The binder covers a stretch of strands and loops on the small subunit of nitrite reductase (NAD(P)H) from Citricoccus, a surface where an exposed tryptophan and other nonpolar side chains lie among charged ones. All structures and binding effects described here are computed, and none has been measured.

Target, possibly a single domain: MTLTAVHPATQPATSATHATTDWQPVCPLEALEPLWAEAALVDHVQVAVVRLPSDEVVAVSHWDPYAKAHVMARGIVGSRGGRPTLTSPLHKQVYDLATGECLTDPALRLATFPVRVRDGIVAVGRHEQAA

Starting 91-residue minibinder: GEKYYIELLDDYKNGKDKLFVFKYDAENDMYQLLATYVFPKEDSDKILSEFDDDDFREFDNESELKEFLDKIKEILGDDNIIKRRDFIYPV

Predicted complex (target, then binder):
């Protein structure tokens, strides 16, 4: 059934990402210190790459839209209510690392990027995920 | 008009504090991160008096910025303050 095939709970973005993702290796997993974000160049985009305590790796834009600066990888990794967060070093806006939403200003969002870890190598998708 | 800033940021989860050096371009309302330094959290008390109540310091020119940064490095010791890489690369 066409409707059934396209309606798994989170399927649309995941399916599109799997089918068309153009992966760029950025670093070995062991080069990422948990809770210390790193900036990576993915194609021509600056991306903040974060290794969480669970060893999940997430990627968001390095551009802080509030501060108008490439600074997000220099922020503080934390959590609010179990949600992993990244706080900008400049104006202390707090972003949800899973969704990119700013928890301190609902008009703001960081682009998020798909991440793959395979054979000890972290790779980031060259195109941001749909919101 | 360009301004320069140094900011002290507490990253208590890693036992290290960060010191950021920024350039502010007022014409374009943009910040540029020039450098990030990391040093042990216990050394922050040695330099707190050099910053205002917001852990911030503004400079009108690069010469004043450099003089202040050199003062901070002297207080902390060259071996105790590490410049962080700008980008991570594949091995």
């Amino acid at each position: 059934m066409t409707l059934t095939a396209v309606h798994p709970a989170t399927q649309p973005a995941t399916s599109a990402t799997h089918a068309t993702t153009d992966w760029q290796p950025v670093c070995p997993l062991e080069a990422l210190e948990p809770l210390w974000a790193e900036a990576a160049l993915v194609d021509h985009v600056q991306v903040a790459v974060v290794r969480l305590p669970s060893d999940e790796v997430v990627a968001v834009s390095h551009w802080d839209p509030y501060a108008k600066a490439h600074v997000m990888a220099r922020g503080i990794v934390g959590s609010r209510g179990g949600r992993p967060t990244l706080t900008s070093p400049l104006h202390k806006q707090v972003y949800d690392l899973a969704t990119g939403e700013c928890l301190t200003d609902p008009a703001l969002r960081l682009a998020t990027f798909p991440v793959r870890v395979r054979d000890g190598i972290v790779a980031v998708g060259r195109h941001e995920q749909a919101a | 008009g360009e301004k320069y800033y140094i900011e002290l940021l507490d990253d208590y989860k890693n036992g290290k504090d960060k010191l950021f050096v920024f350039k502010y371009d007022a014409e374009n309302d943009m910040y540029q991160l020039l450098a990030t330094y990391v040093f042990p959290k216990e050394d922050s008390d040695k330099i707190l008096s050099e910053f205002d109540d917001d852990d911030f310091r503004e400079f009108d020119n690069e010469s004043e910025l450099k003089e202040f940064l050199d003062k901070i490095k002297e207080i902390l010791g060259d071996d105790n303050i590490i410049k962080r890489r700008d980008f991570i690369y594949p091995v």

Each trial mutates the parent, meaning the best binder so far.

## Position 88

Ile88, in the binder's C-terminal loop, rests against target Cys27, Ala31, Glu38 and Ala40, and its backbone hydrogen-bonds to that of Ala39. Is predicted binding impaired by I88L?

Yes, and the parent stays. Leucine keeps the hydrogen bond and reaches target Leu32 but leaves both alanines, while binder Pro90 loses target Val26. Moving the side chain's branch point probably spoils the fit.

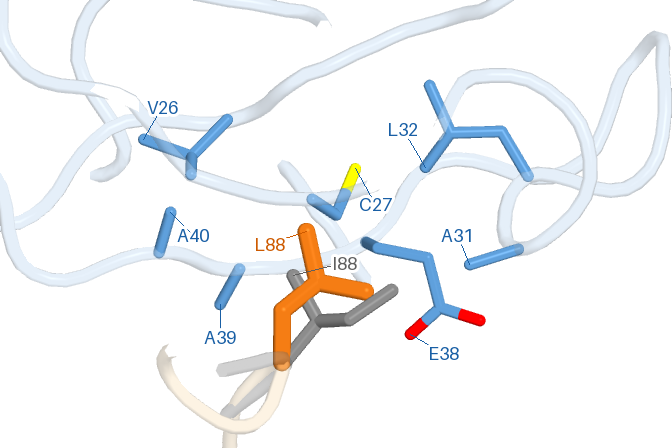
I88L near target Cys27, Ala31, Leu32 and Ala40, with the old side chain gray, the new one orange and target residues blue. Dashes in these pictures mark polar contacts in a single prediction; the text counts only contacts that most of the models share.

## Positions 20 and 85

Phe20, on the binder's second strand, lies against target Arg74 and Pro89. Binder Arg85, in the C-terminal loop, forms a salt bridge with target Glu38 and a backbone hydrogen bond to Arg74. Would F20S+R85W be a predicted gain or loss?

A large loss, so both are dropped. No reliable bound arrangement emerges. Losing either the ring or the charge could be responsible, and this trial cannot separate them.

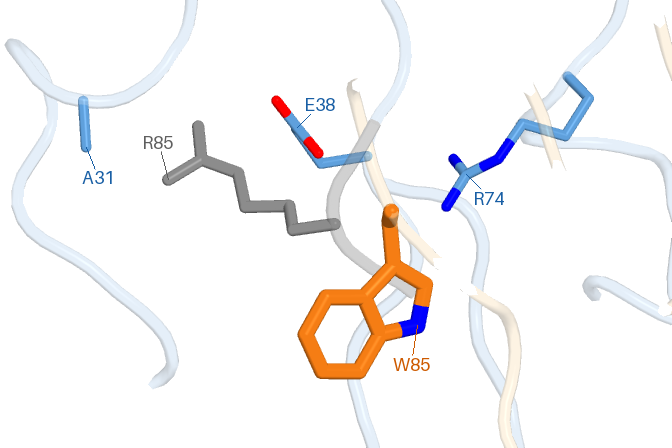
R85W, with the variant overlaid on the earlier design's pose, near target Ala31, Glu38 and Arg74.

## Position 85

Briefly, what does the model make of R85Y alone, which replaces that same partner of target Glu38?

It impairs binding severely and is discarded. Again the binder has no dependable placement. Neither aromatic replacement can form a salt bridge, which suggests that arginine's charge anchors this loop.

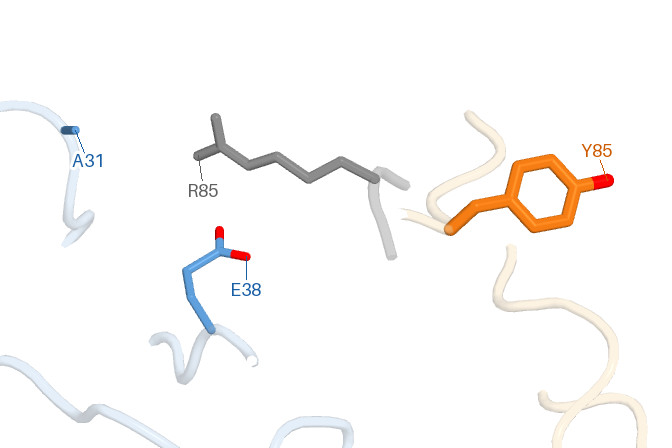
R85Y near target Ala31 and Glu38.

## Position 30

Met30, on the binder's third strand, touches target Trp63. What is the expected effect of M30Y?

It is expected to diminish binding, so methionine stays. Tyrosine contacts target Lys68 instead of Trp63. A flexible chain may settle against the tryptophan more easily than a rigid ring.

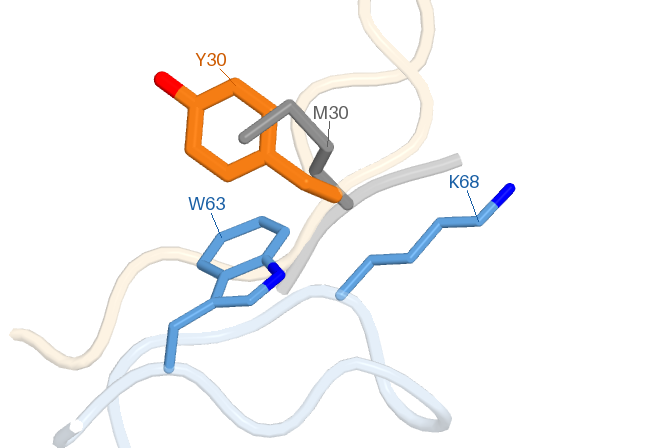
M30Y with target Trp63 and Lys68.

## Position 16

Lys16, on the binder's second strand, leans on target Trp36. Is the K16R variant predicted to bind more tightly than the parent?

Yes, and it becomes the new parent. Arginine keeps the tryptophan contact and adds a salt bridge to target Glu33. Its longer reach and flat, charged tip likely let it serve both neighbors.

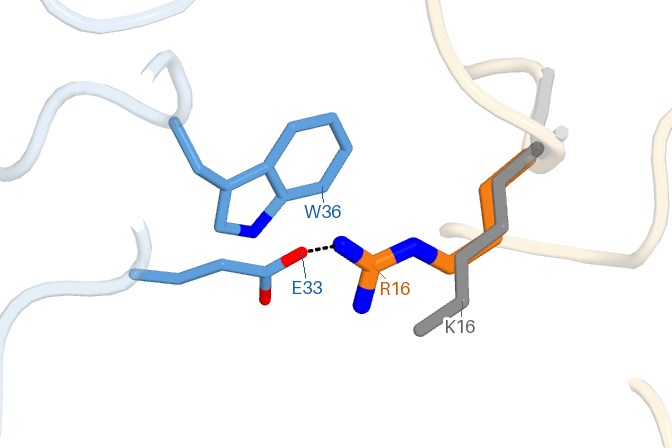
K16R with target Glu33 and Trp36.

## Position 31

Tyr31, on the binder's third strand, sits against target Leu90. Does Y31R impair modelled binding?

It does, and tyrosine is kept. Arginine still touches Leu90 and hydrogen-bonds to target His91. Elsewhere, binder Lys13 gains target Ile76, but binder Glu7 loses its salt bridge to target Lys92. The new contacts apparently do not repay the loss of the ring and that charge pair.

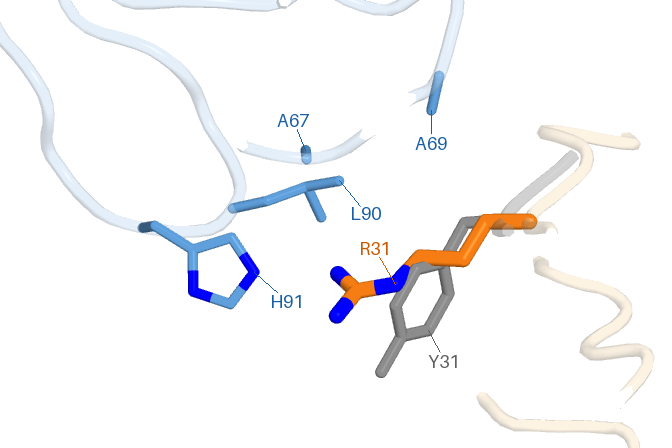
Y31R near target Ala67, Ala69, Leu90 and His91.

## Position 89

Tyr89, in the binder's C-terminal loop, only grazes target Val26, Cys27 and Leu41. Would Y89N be a gain or a loss for predicted binding?

A gain, and it is carried forward. Asparagine nestles against target Val26 and Ala40 and hydrogen-bonds to the backbone of Leu41. Binder Arg84 picks up target Arg74 and binder Val91 picks up Leu41, though binder Pro90 leaves Val26. A small amide seems to fit where the bulky ring achieved little.

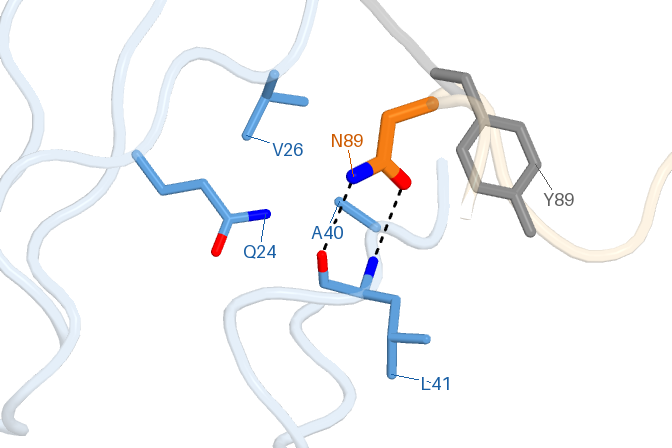
Y89N near target Gln24, Val26, Ala40 and Leu41.

## Positions 87 and 88

In the same loop, binder Phe87 covers target Ala39, Ala40, Leu41 and Gln46, while binder Ile88 now touches Leu32 as well as its earlier partners. In brief, how does F87Y+I88L affect computed binding?

It impairs it, and neither is kept. Tyrosine adds a hydrogen bond to target Gln46, but leucine again leaves Ala31 and Ala40, and binder Asn89 loses its packing and hydrogen bond. I88L hurt by itself earlier, so it is the likelier culprit, although F87Y is untested alone.

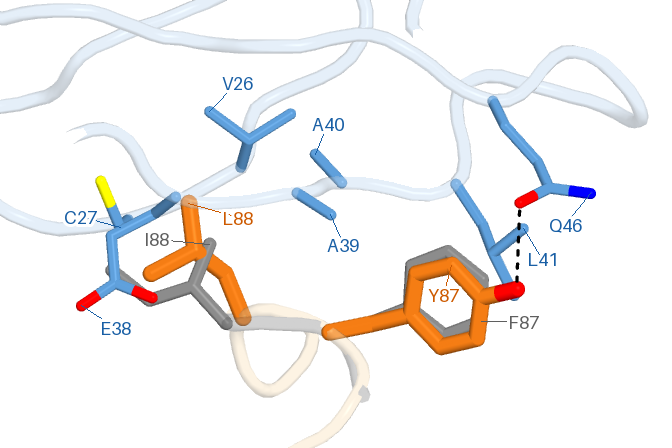
F87Y+I88L near target Val26, Cys27, Ala39, Ala40, Leu41 and Gln46.

## Position 16 again

Binder Arg16 engages both Glu33 and Trp36 of the target. What effect is expected from the reversal, R16K?

Weaker binding is expected, so arginine remains. Lysine keeps Trp36 but loses the salt bridge, and binder Arg84 no longer packs against target Arg74. Positive charge alone appears insufficient without arginine's reach and shape.

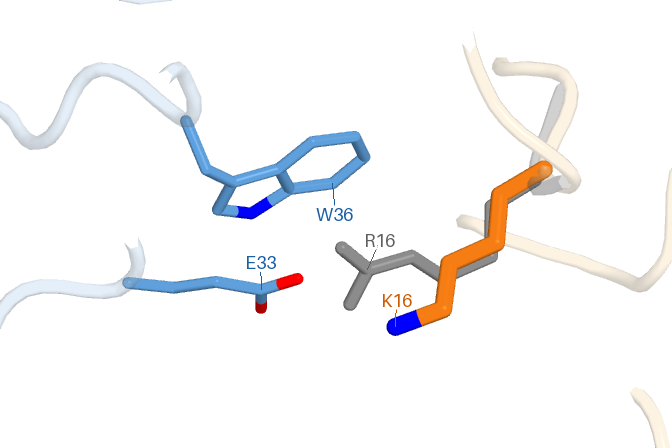
R16K with target Glu33 and Trp36.

## Position 22

Phe22, on the binder's second strand, spans target Val71 and Leu90. Does the F22M variant bind more tightly than the parent in the model?

No, less tightly, and it is set aside. Methionine holds only Leu90. Binder Phe56 also loses that leucine, while binder Leu33 gains target Arg74. A broad ring probably covers this nonpolar patch better than a slender chain.

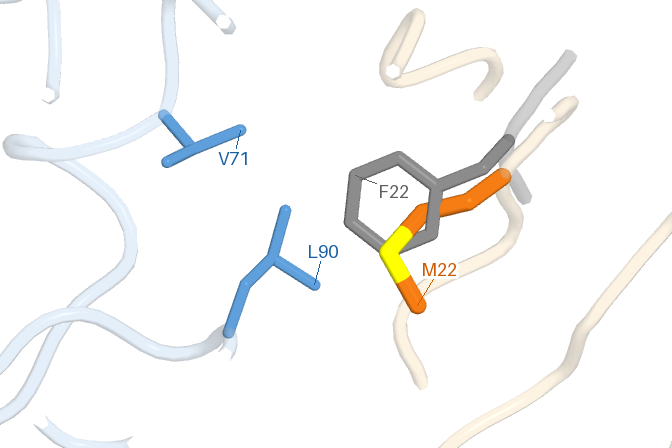
F22M with target Val71 and Leu90.

## Position 10

Asp10, in a binder loop, scarcely reaches target Ile76. Is predicted binding impaired by D10Y?

Yes, so aspartate stays. Tyrosine makes equally little contact, and the interface offers no explanation for the loss.

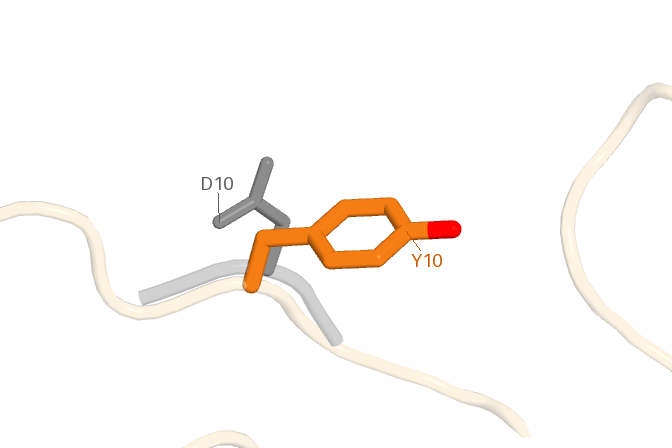
D10Y, with no target residue close enough to be drawn.

## Position 88 again

Binder Ile88 still lies among target Cys27, Ala31, Leu32, Glu38 and Ala40. Would I88M be a modelled gain or loss?

Neither, and the parent stands. Methionine keeps the backbone hydrogen bond, leaves both alanines and reaches target Val26, which binder Asn89 loses. Since leucine leaves the same alanines and fares worse, methionine's length and flexibility may compensate.

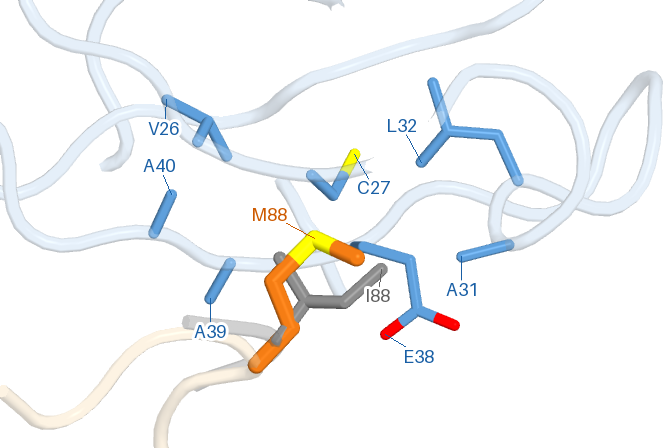
I88M near target Val26, Cys27, Ala31, Leu32 and Ala40.

## Position 91

Val91, the binder's last residue, touches target Leu41. Briefly, what does V91I do to predicted binding?

Essentially nothing, so valine stays. Isoleucine makes the same contact, and its extra carbon seems to find nothing more to cover.

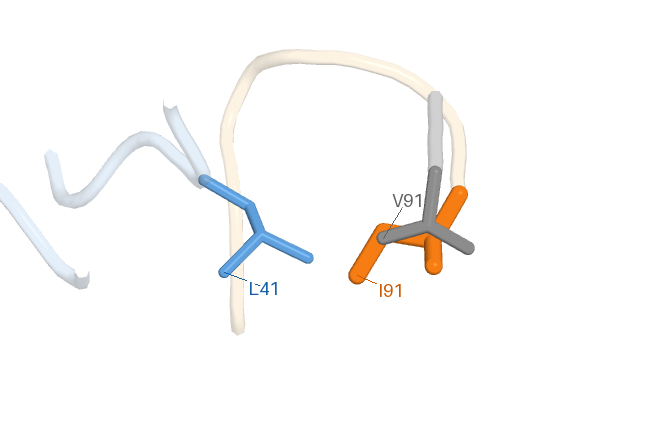
V91I with target Leu41.

## Positions 13 and 18

Lys13, in a binder loop, only brushes target Val77, Gly78 and Ser79. Lys18, on the binder's second strand, touches target Trp36 and hydrogen-bonds to the backbones of Arg74 and Gly75. What is the expected effect of K13P+K18Q?

The pair is expected to enhance binding, and both enter the parent. Proline meets target Leu35, while glutamine keeps Trp36 but gives up the hydrogen bonds. Binder Asp11 leaves target Ile76, and binder Tyr12 now packs against Trp36 and Ile76 and hydrogen-bonds to the Arg74 backbone. The loop may be reshaped to bring this tyrosine in, but neither mutation can be credited separately.

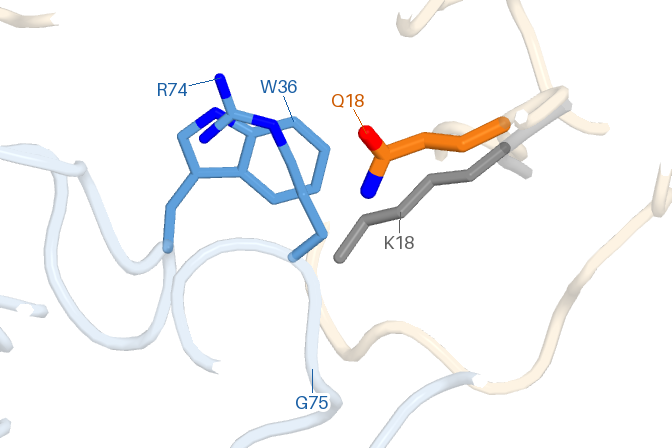
K18Q with target Trp36, Arg74 and Gly75.

## Positions 6 and 20

Ile6, on the binder's first strand, has no lasting target contact, whereas binder Phe20 lies against target Arg74 and Pro89. Is the I6K+F20N variant predicted to bind more tightly than the parent?

No, less tightly, and both are dropped. Lysine also stays clear of the target, and asparagine hardly reaches the ring's former partners, although binder Gln18 and Leu33 gain contacts with Arg74. Losing the ring is a plausible cause, but I6K could also disturb the binder's fold.

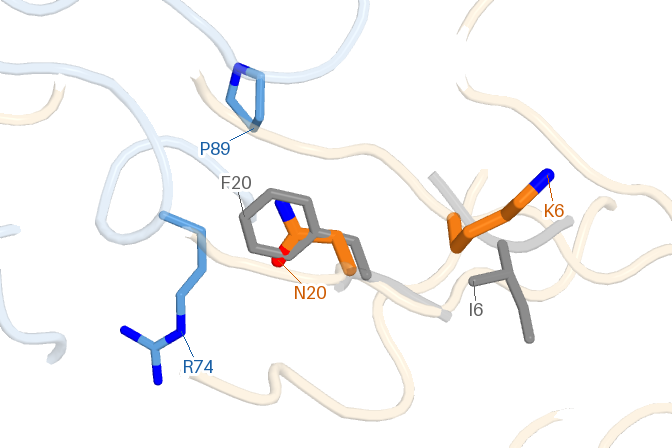
I6K+F20N, with target Arg74 and Pro89.

## Position 9

Leu9, on the binder's first strand, contacts target Ile76 and Pro89. Does L9R impair computed binding?

No, it is about the same, and leucine is retained. Arginine keeps Pro89 and hydrogen-bonds to the backbones of target Ser88 and Pro89, while binder Asp11 takes over Ile76. The polar gains seem to balance the lost leucine packing.

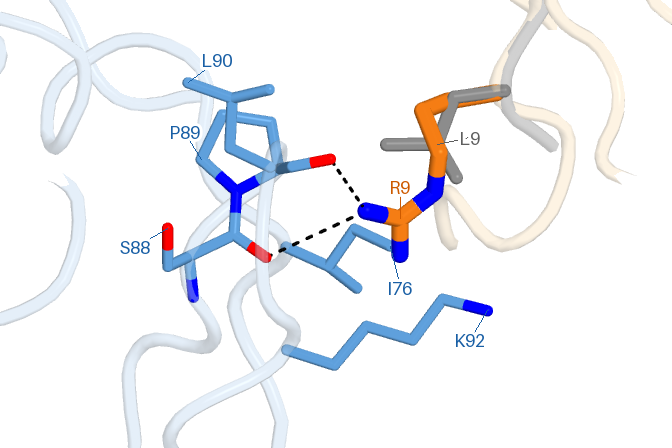
L9R near target Ile76, Ser88 and Pro89.

## What this target favors

The best design carries K13P+K16R+K18Q+Y89N. It is predicted to bind far better than the starting design, with a confidently modelled interface.

Final sequence: GEKYYIELLDDYPNGRDQLFVFKYDAENDMYQLLATYVFPKEDSDKILSEFDDDDFREFDNESELKEFLDKIKEILGDDNIIKRRDFINPV

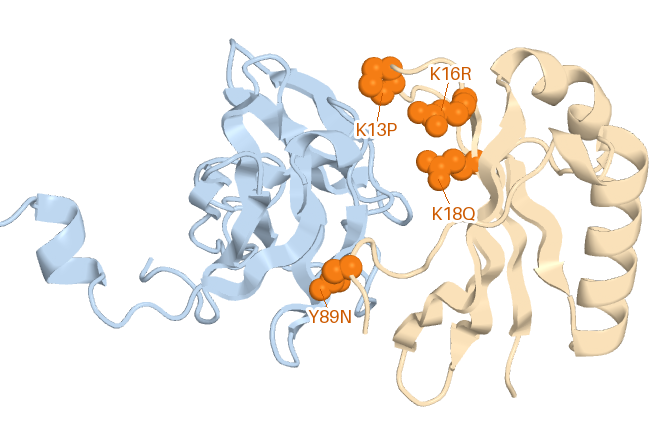
The final complex, with the target pale blue, the binder pale orange and side chains that differ from the start as orange spheres.

The predictions favor arginine at binder positions 85 and 16, paired with target Glu38 and Glu33. They favor surrounding target Trp36 with binder Tyr12, Arg16 and Gln18, an arrangement reached with Pro13 and Gln18 introduced together.

On the nonpolar patches, they favor binder Phe22 over target Val71 and Leu90, Tyr31 against Leu90, Met30 against Trp63, and probably Phe20 over Arg74 and Pro89. The binder's C-terminal loop does best with isoleucine or methionine at 88 and a small, hydrogen-bonding asparagine at 89, beside the broad contacts of Phe87. Binder position 9 tolerates arginine, and 91 tolerates isoleucine.

Above all, the predictions argue against aromatic replacements for binder Arg85. They also disfavor leucine at 88, lysine at 16, tyrosine at 10 or 30, and giving up the rings at 22 or 31, even when a new hydrogen bond comes in exchange, as it does at 31.